# Mutating a minibinder against a halobacterial UspA-like protein

The starting design was a 91-residue minibinder that lay with its sixth strand paired to a strand of its target, a universal stress protein (UspA-like) from Halobacteria.

Target: MYQGILVPTDGSELMDEVIERAVDLAGKYDASVHALYVANMGTIGTLDVDDRERIESRLEARGERAVEAVNDAAEGAGLETTTATRRGTPHQRITEYVEDHDDVDLVVMGTHGRTGLSHVLLGSVAENVLRHTTVPVLLVRVTE

Starting design: MKKFKLNFDSLLGKGGEGEFVAFIDDEDKNRLVFIFRLSENRYVILVIDKESGEVIPYAVLVLPDAILVQKIEIPKEELEEIIKEVLEAIQ

Predicted starting complex, target first:
């Protein structure tokens, strides 16, 4: 059914629920798991050189931990995994990743917990991904 | 009860007759969301940009603590008629 599942991660604690759901689903289909961290470098260019380098190092370390969390969960379930980091606008990098990897046929993302029919209110990243891909997106409800 | 013909194909299933069940004014993103039910757990939503009037339809499958969403294609003329009928019905 699914061959490859992309899990874009921001490294936040809210990703635990998303990762668990993605790995469970991937295990059911023996799908590979792709972990992607996108570093959004928006305002970093206004800082002096020393501050930029320190922030870039922290973003790199955060990205490494974020994709490792997904990778560790998938490996613990006996699944093939791939990790990647990118810089830029999250929805653009996610869309590009899907276009570049033919085996990716599902994207799994988190969405803030909402009840009832308002759960279908799409976040800006998810909606932009959906608009620019043919691949479905699974939006996993996360609690704050 | 008013039924709407929602003509599309998707990985989440085919279209069919849907019942309008809700309207959401999402002021934060300046958009309207019309929600149609096809079956117990299958929906179509129309996301309407209030400024441009652009309408993007999505198929939705409701799962435990998640939704599966995919952009679908519905002919523009059919979307416009659906929106017109919904707006008339809620006024």
């Amino acid at each position: 059914m699914y061959q490859g599942i992309l899990v874009p991660t921001d490294g936040s604690e809210l990703m635990d629920e998303v990762i668990e759901r993605a790995v469970d689903l991937a295990g059911k289909y023996d799908a590979s798991v792709h972990a992607l961290y996108v570093a959004n470098m928006g305002t970093i260019g206004t800082l002096d050189v020393d501050d930029r380098e320190r922030i870039e190092s922290r973003l790199e370390a955060r990205g490494e931990r974020a994709v490792e969390a997904v990778n560790d969960a998938a490996e613990g379930a006996g699944l093939e995994t791939t990790t990647a980091t990118r810089r830029g606008t999250p929805h653009q990098r996610i869309t590009e990743y899907v276009e570049d990897h033919d085996d990716v046929d599902l994207v799994v993302m988190g969405t803030h917990g909402r009840t009832g029919l308002s759960h279908v209110l799409l976040g800006s990243v998810a909606e932009n991904v959906l608009r620019h891909t043919t691949v479905p997106v699974l939006l996993v409800r996360v609690t704050e | 009860m008013k039924k709407f013909k929602l003509n599309f194909d998707s990985l989440l299933g085919k279209g069919g007759e849907g019942e309008f069940v809700a309207f959401i004014d999402d002021e934060d993103k300046n958009r309207l969301v019309f929600i149609f039910r096809l079956s117990e757990n299958r929906y179509v939503i129309l996301v309407i940009d209030k400024e441009s009037g652009e309408v993007i339809p999505y198929a939705v499958l409701v799962l435990p603590d998640a939704i599966l969403v995919q952009k679908i294609e519905i002919p523009k003329e059919e979307l416009e008629e659906i929106i017109k009928e919904v707006l008339e019905a809620i006024q």

All structures and binding changes here were computed, not measured.

Binder D65, I67 and V69 made backbone hydrogen bonds with target R141, L139 and V137, while binder A66 and L68 rested on target L138. The binder's sheet covered a hydrophobic patch formed by target L117, V120, L121, L122 and L130. Binder R31 and E54 formed salt bridges with target E127 and R131, respectively.

Each candidate mutated the parent, meaning the best binder so far.

## 1. K29->N, L68->Q

K29->N with L68->Q was predicted to make the binder far less potent than the parent. Position 29 lost contact with target G123 and S124. Q68 hydrogen-bonded to target Y2 but left target L138, plausibly a poor trade for nonpolar packing, though neither mutation was isolated.

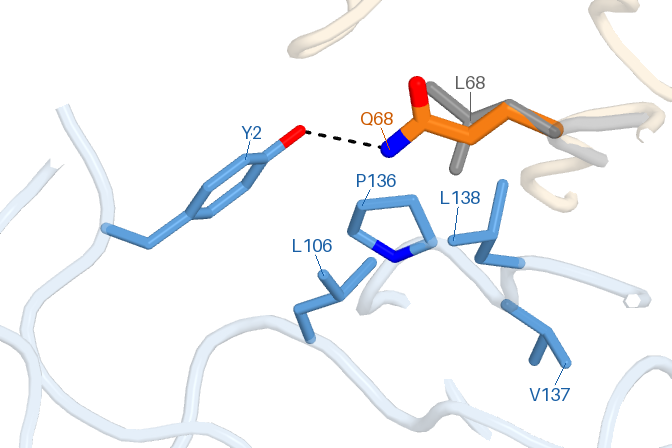
L68->Q near target Y2, P136 and L138, with the old side chain gray, the new one orange and target residues blue. The close-ups each come from a single predicted structure, whose polar contacts are dashed; some don't hold up in repeat predictions, and the text doesn't count them.

## 2. K29->A, R31->K

Against the parent, K29->A with R31->K lowered predicted affinity sharply. No reliable complex emerged. R31 had bonded to both the backbone of target L122 and the side chain of target E127, a double role that may suit arginine's broad guanidinium better than lysine's amine.

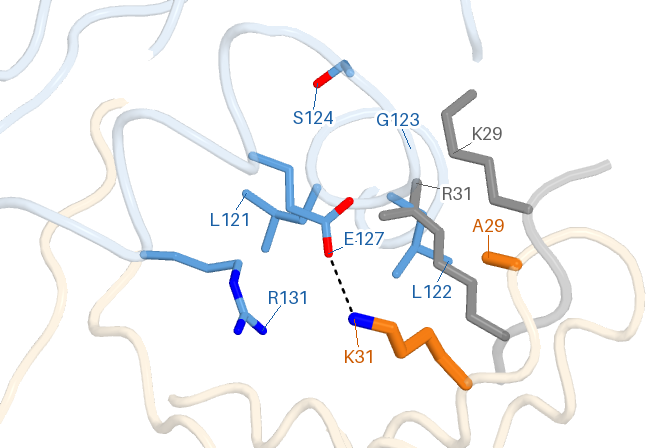
R31->K and K29->A near target L122, G123, S124 and E127.

## 3. V33->L, P64->A, I67->V

The call for V33->L, P64->A and I67->V was that predicted binding went down. L33 left target L121, and A64 lost a backbone bond to target R21. The shorter V67 kept its strand pairing but gave up packing against target H119 and L139. Thinner packing may have outweighed new polar contacts elsewhere.

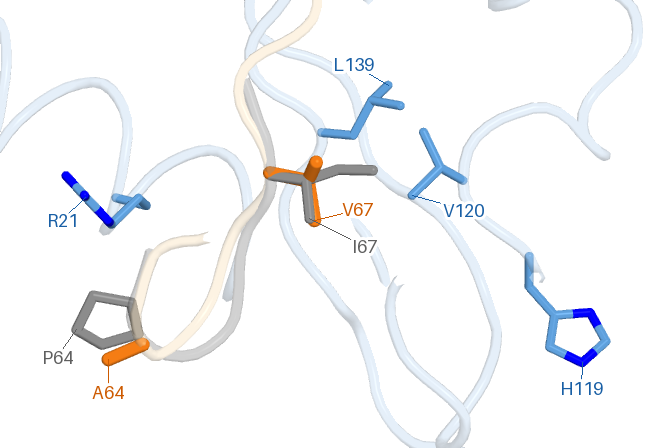
I67->V and P64->A near target R21, H119, V120 and L139.

## 4. M1->G

Modelled binding moved upward after M1->G, and this candidate became the parent. Neither residue held a steady contact with the target. Elsewhere, binder I45 gained target L122 and binder Y43 loosened from target L117, but these shifts did not clearly explain the gain.

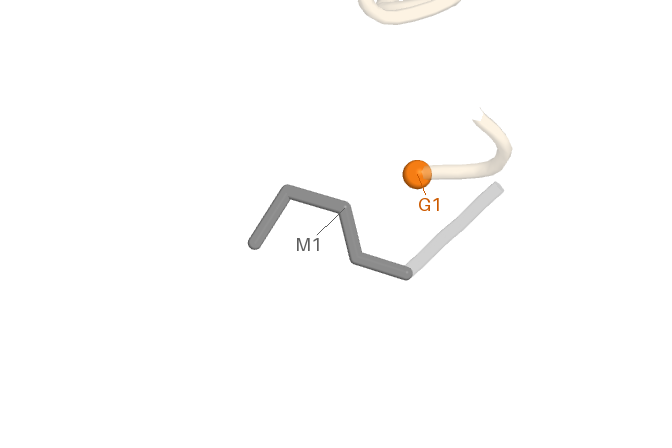
M1->G, with the old binder laid onto the new pose and no target residue close enough to draw.

## 5. D65->I

With D65->I in the binder, predicted affinity fell steeply. The binder could no longer be placed with confidence. D65 had paired with the backbone of target R141, close to target R21, and a branched hydrocarbon probably suited this arginine-flanked loop position poorly.

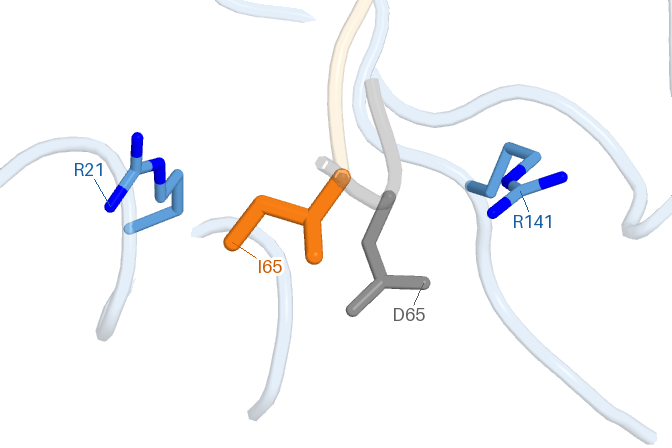
D65->I near target R21 and R141.

## 6. A22->W, D65->Q, K71->G

A22->W, D65->Q and K71->G were expected to weaken binding greatly. The pose became uncertain. The mutations added bulk near target L117, removed the acid at position 65 and deleted a side chain that had held target R131. Any of these could have contributed.

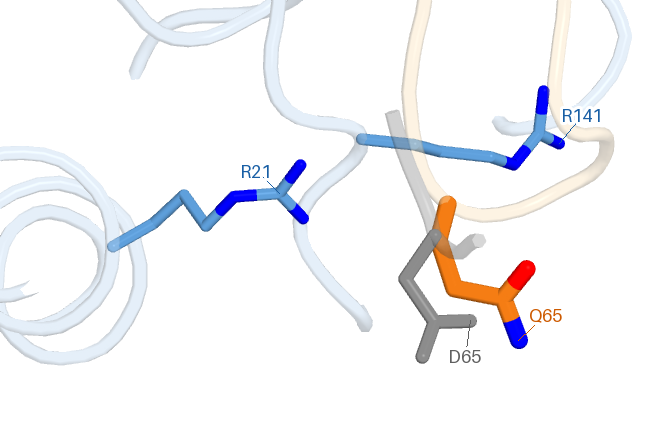
D65->Q near target R21 and R141.

## 7. I56->V

I56->V was predicted to leave the binder about as potent as the parent, which was retained. Valine still leaned on target R131, suggesting that isoleucine's extra carbon added little.

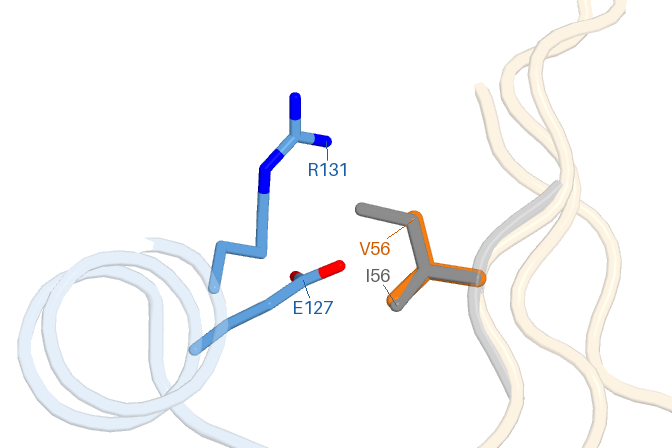
I56->V near target E127 and R131.

## 8. L12->W, I35->V, Q70->W

L12->W, I35->V and Q70->W kept computed affinity near the parent's and were not carried forward. W12 made no lasting contact, and V35 still met target V120. W70 lost the hydrogen bond to the backbone of target T134 but stayed on target P136, where its ring may have compensated.

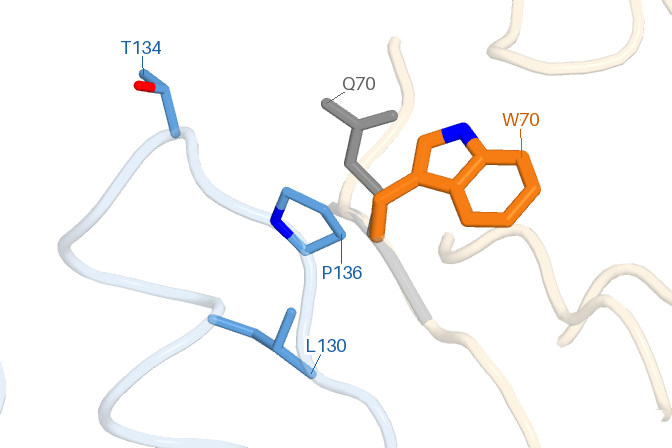
Q70->W near target L130, T134 and P136.

## 9. A22->V, V69->I

For A22->V with V69->I, predicted binding was down. V22 did not engage the target, while I69 kept its strand pairing and exchanged target L122 for V120. Binder I24, I35 and I45 each lost a hydrophobic contact, so the added bulk may have shifted the sheet, despite some gains elsewhere.

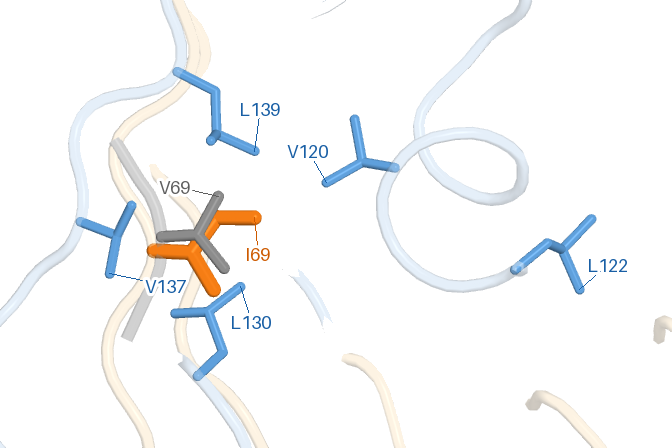
V69->I near target V120, L122, L130 and V137.

## 10. R31->G, L68->H

After R31->G and L68->H, modelled binding moved far below the parent's. No dependable pose remained. Glycine could not replace the bond from R31 to the backbone of target L122, and polar histidine probably matched target P136 and L138 less well than leucine had.

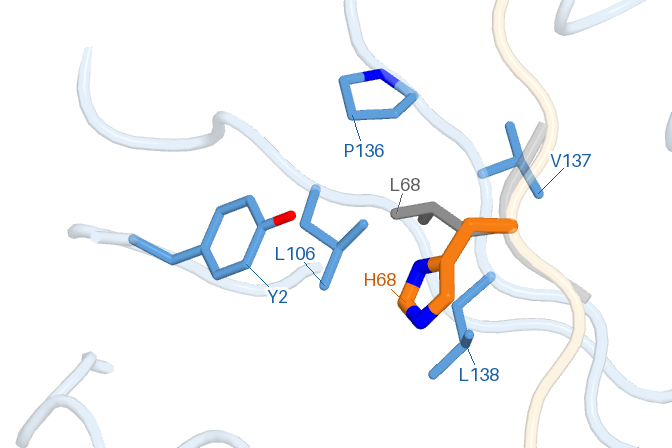
L68->H near target Y2, P136 and L138, with the variant laid onto the parent's pose.

## 11. A66->V

When A66->V went into the binder, predicted affinity dropped heavily. The complex could not be modelled reliably. A66 had sat against target L138 within the paired strand, and the likely reading was that a branched side chain did not fit there.

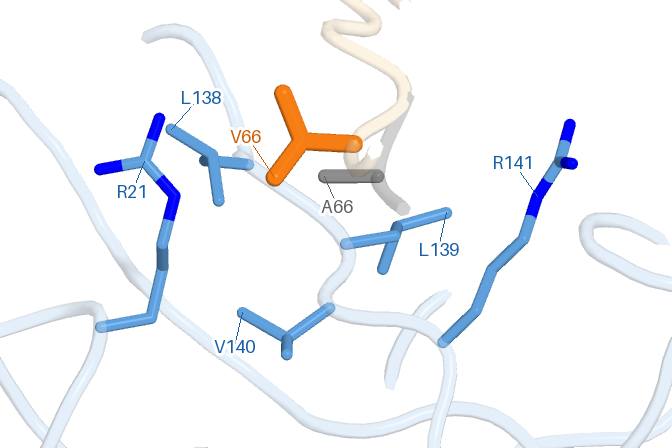
A66->V near target R21, L138 and V140.

## 12. K29->D, R31->N, V69->L

The expectation for K29->D, R31->N and V69->L was much weaker binding. D29 lost target G123 and S124. The short N31 hydrogen-bonded to target E127 instead of the backbone of target L122. L69 kept its pairing and traded target L122 for L139, while binder I35 and I45 left target V120. A looser hold around target V120 and L122 may have been the cost.

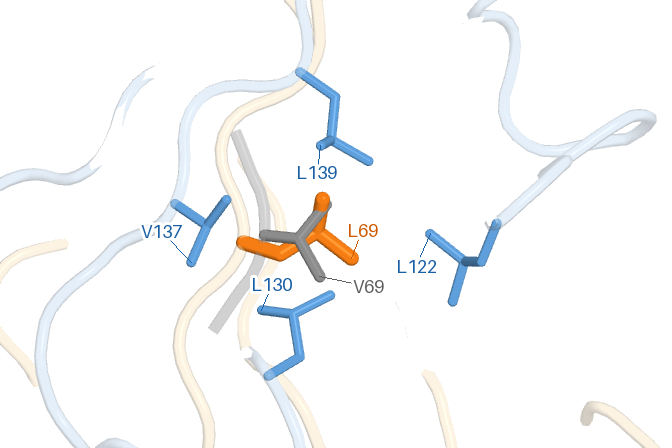
V69->L near target L122, L130, V137 and L139.

## 13. I35->L, Q70->K

I35->L with Q70->K rendered the binder far less potent in the prediction. Its placement was unresolved. Different branching may have disturbed the fit against target V120, or lysine's charge may have been unwelcome beside target T134 and P136.

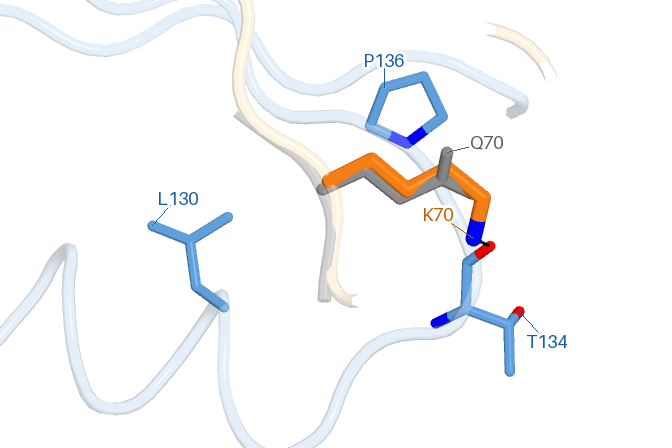
Q70->K near target L130, T134 and P136.

## 14. N7->S, A22->E, Y43->H

N7->S, A22->E and Y43->H raised predicted affinity over the parent's, and all were carried forward. H43 settled against target L117, which tyrosine had only grazed, while S7 and E22 made no steady contact. Binder D65 gained a salt bridge with target R21, although some packing on target V120 and L121 was lost. No single mutation could be credited.

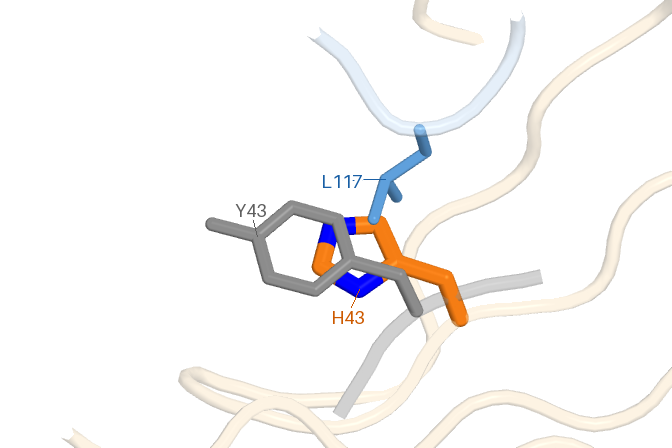
Y43->H near target L117.

## 15. L11->E, K29->E

The computed call for L11->E with K29->E was that binding went up, making this the parent. E11 still rested on target P136, and E29 gave up what had become faint contacts. Binder V33 and V47 gained target L122 as other contacts lapsed. Better burial of that leucine may have helped, but the cause was unclear.

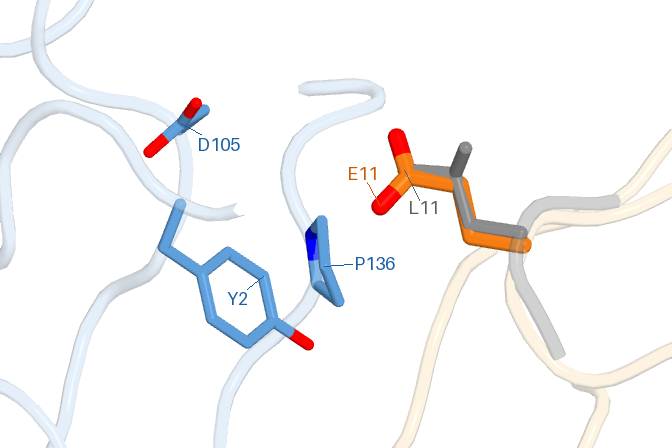
L11->E near target Y2, D105 and P136.

## 16. D65->E, V69->L

Modelled binding moved neither clearly up nor down after D65->E and V69->L, so the parent stayed. E65 kept the backbone bond to target R141 but lost the salt bridge to target R21. L69 added target L121 and L139, while binder V33 and V47 left target L122. Gains and losses may have cancelled.

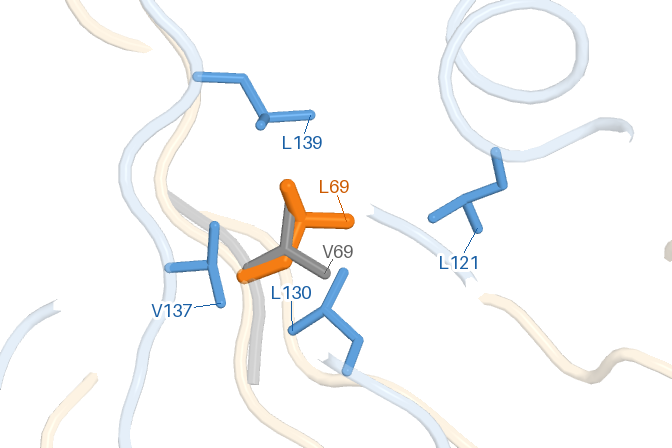
V69->L near target L121, L130, V137 and L139.

## The resulting design

Candidate 15 was the best overall, with far better predicted binding than the start. It carried M1->G, N7->S, L11->E, A22->E, K29->E and Y43->H.

Final design: GKKFKLSFDSELGKGGEGEFVEFIDDEDENRLVFIFRLSENRHVILVIDKESGEVIPYAVLVLPDAILVQKIEIPKEELEEIIKEVLEAIQ

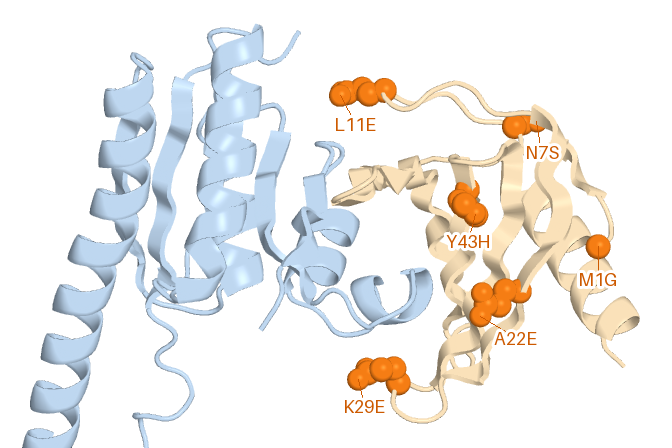
The final complex, with the target pale blue, the binder pale orange and side chains that differ from the start as orange spheres.

## What this target wants

The predictions favored a binder strand paired with target V137, L139 and R141. Along it, they preferred an acid at binder position 65, a small alanine at 66 and aliphatic residues at 67 to 69, followed by Q70 and K71 bonding to the backbones of target T134 and R131.

Across the binder's sheet, they favored R31 beside target L122 and E127, with V33 and V47 also covering that leucine. Binder H43, I45 and V60 covered target L117, and binder Y58 met target L130. Isoleucine or valine served at binder position 56, and positions 11 and 29 accepted glutamate.

The clearest changes to avoid, each tested alone, were A66->V and D65->I. Replacing R31 or making position 68 polar also accompanied large predicted losses every time, though always alongside other mutations.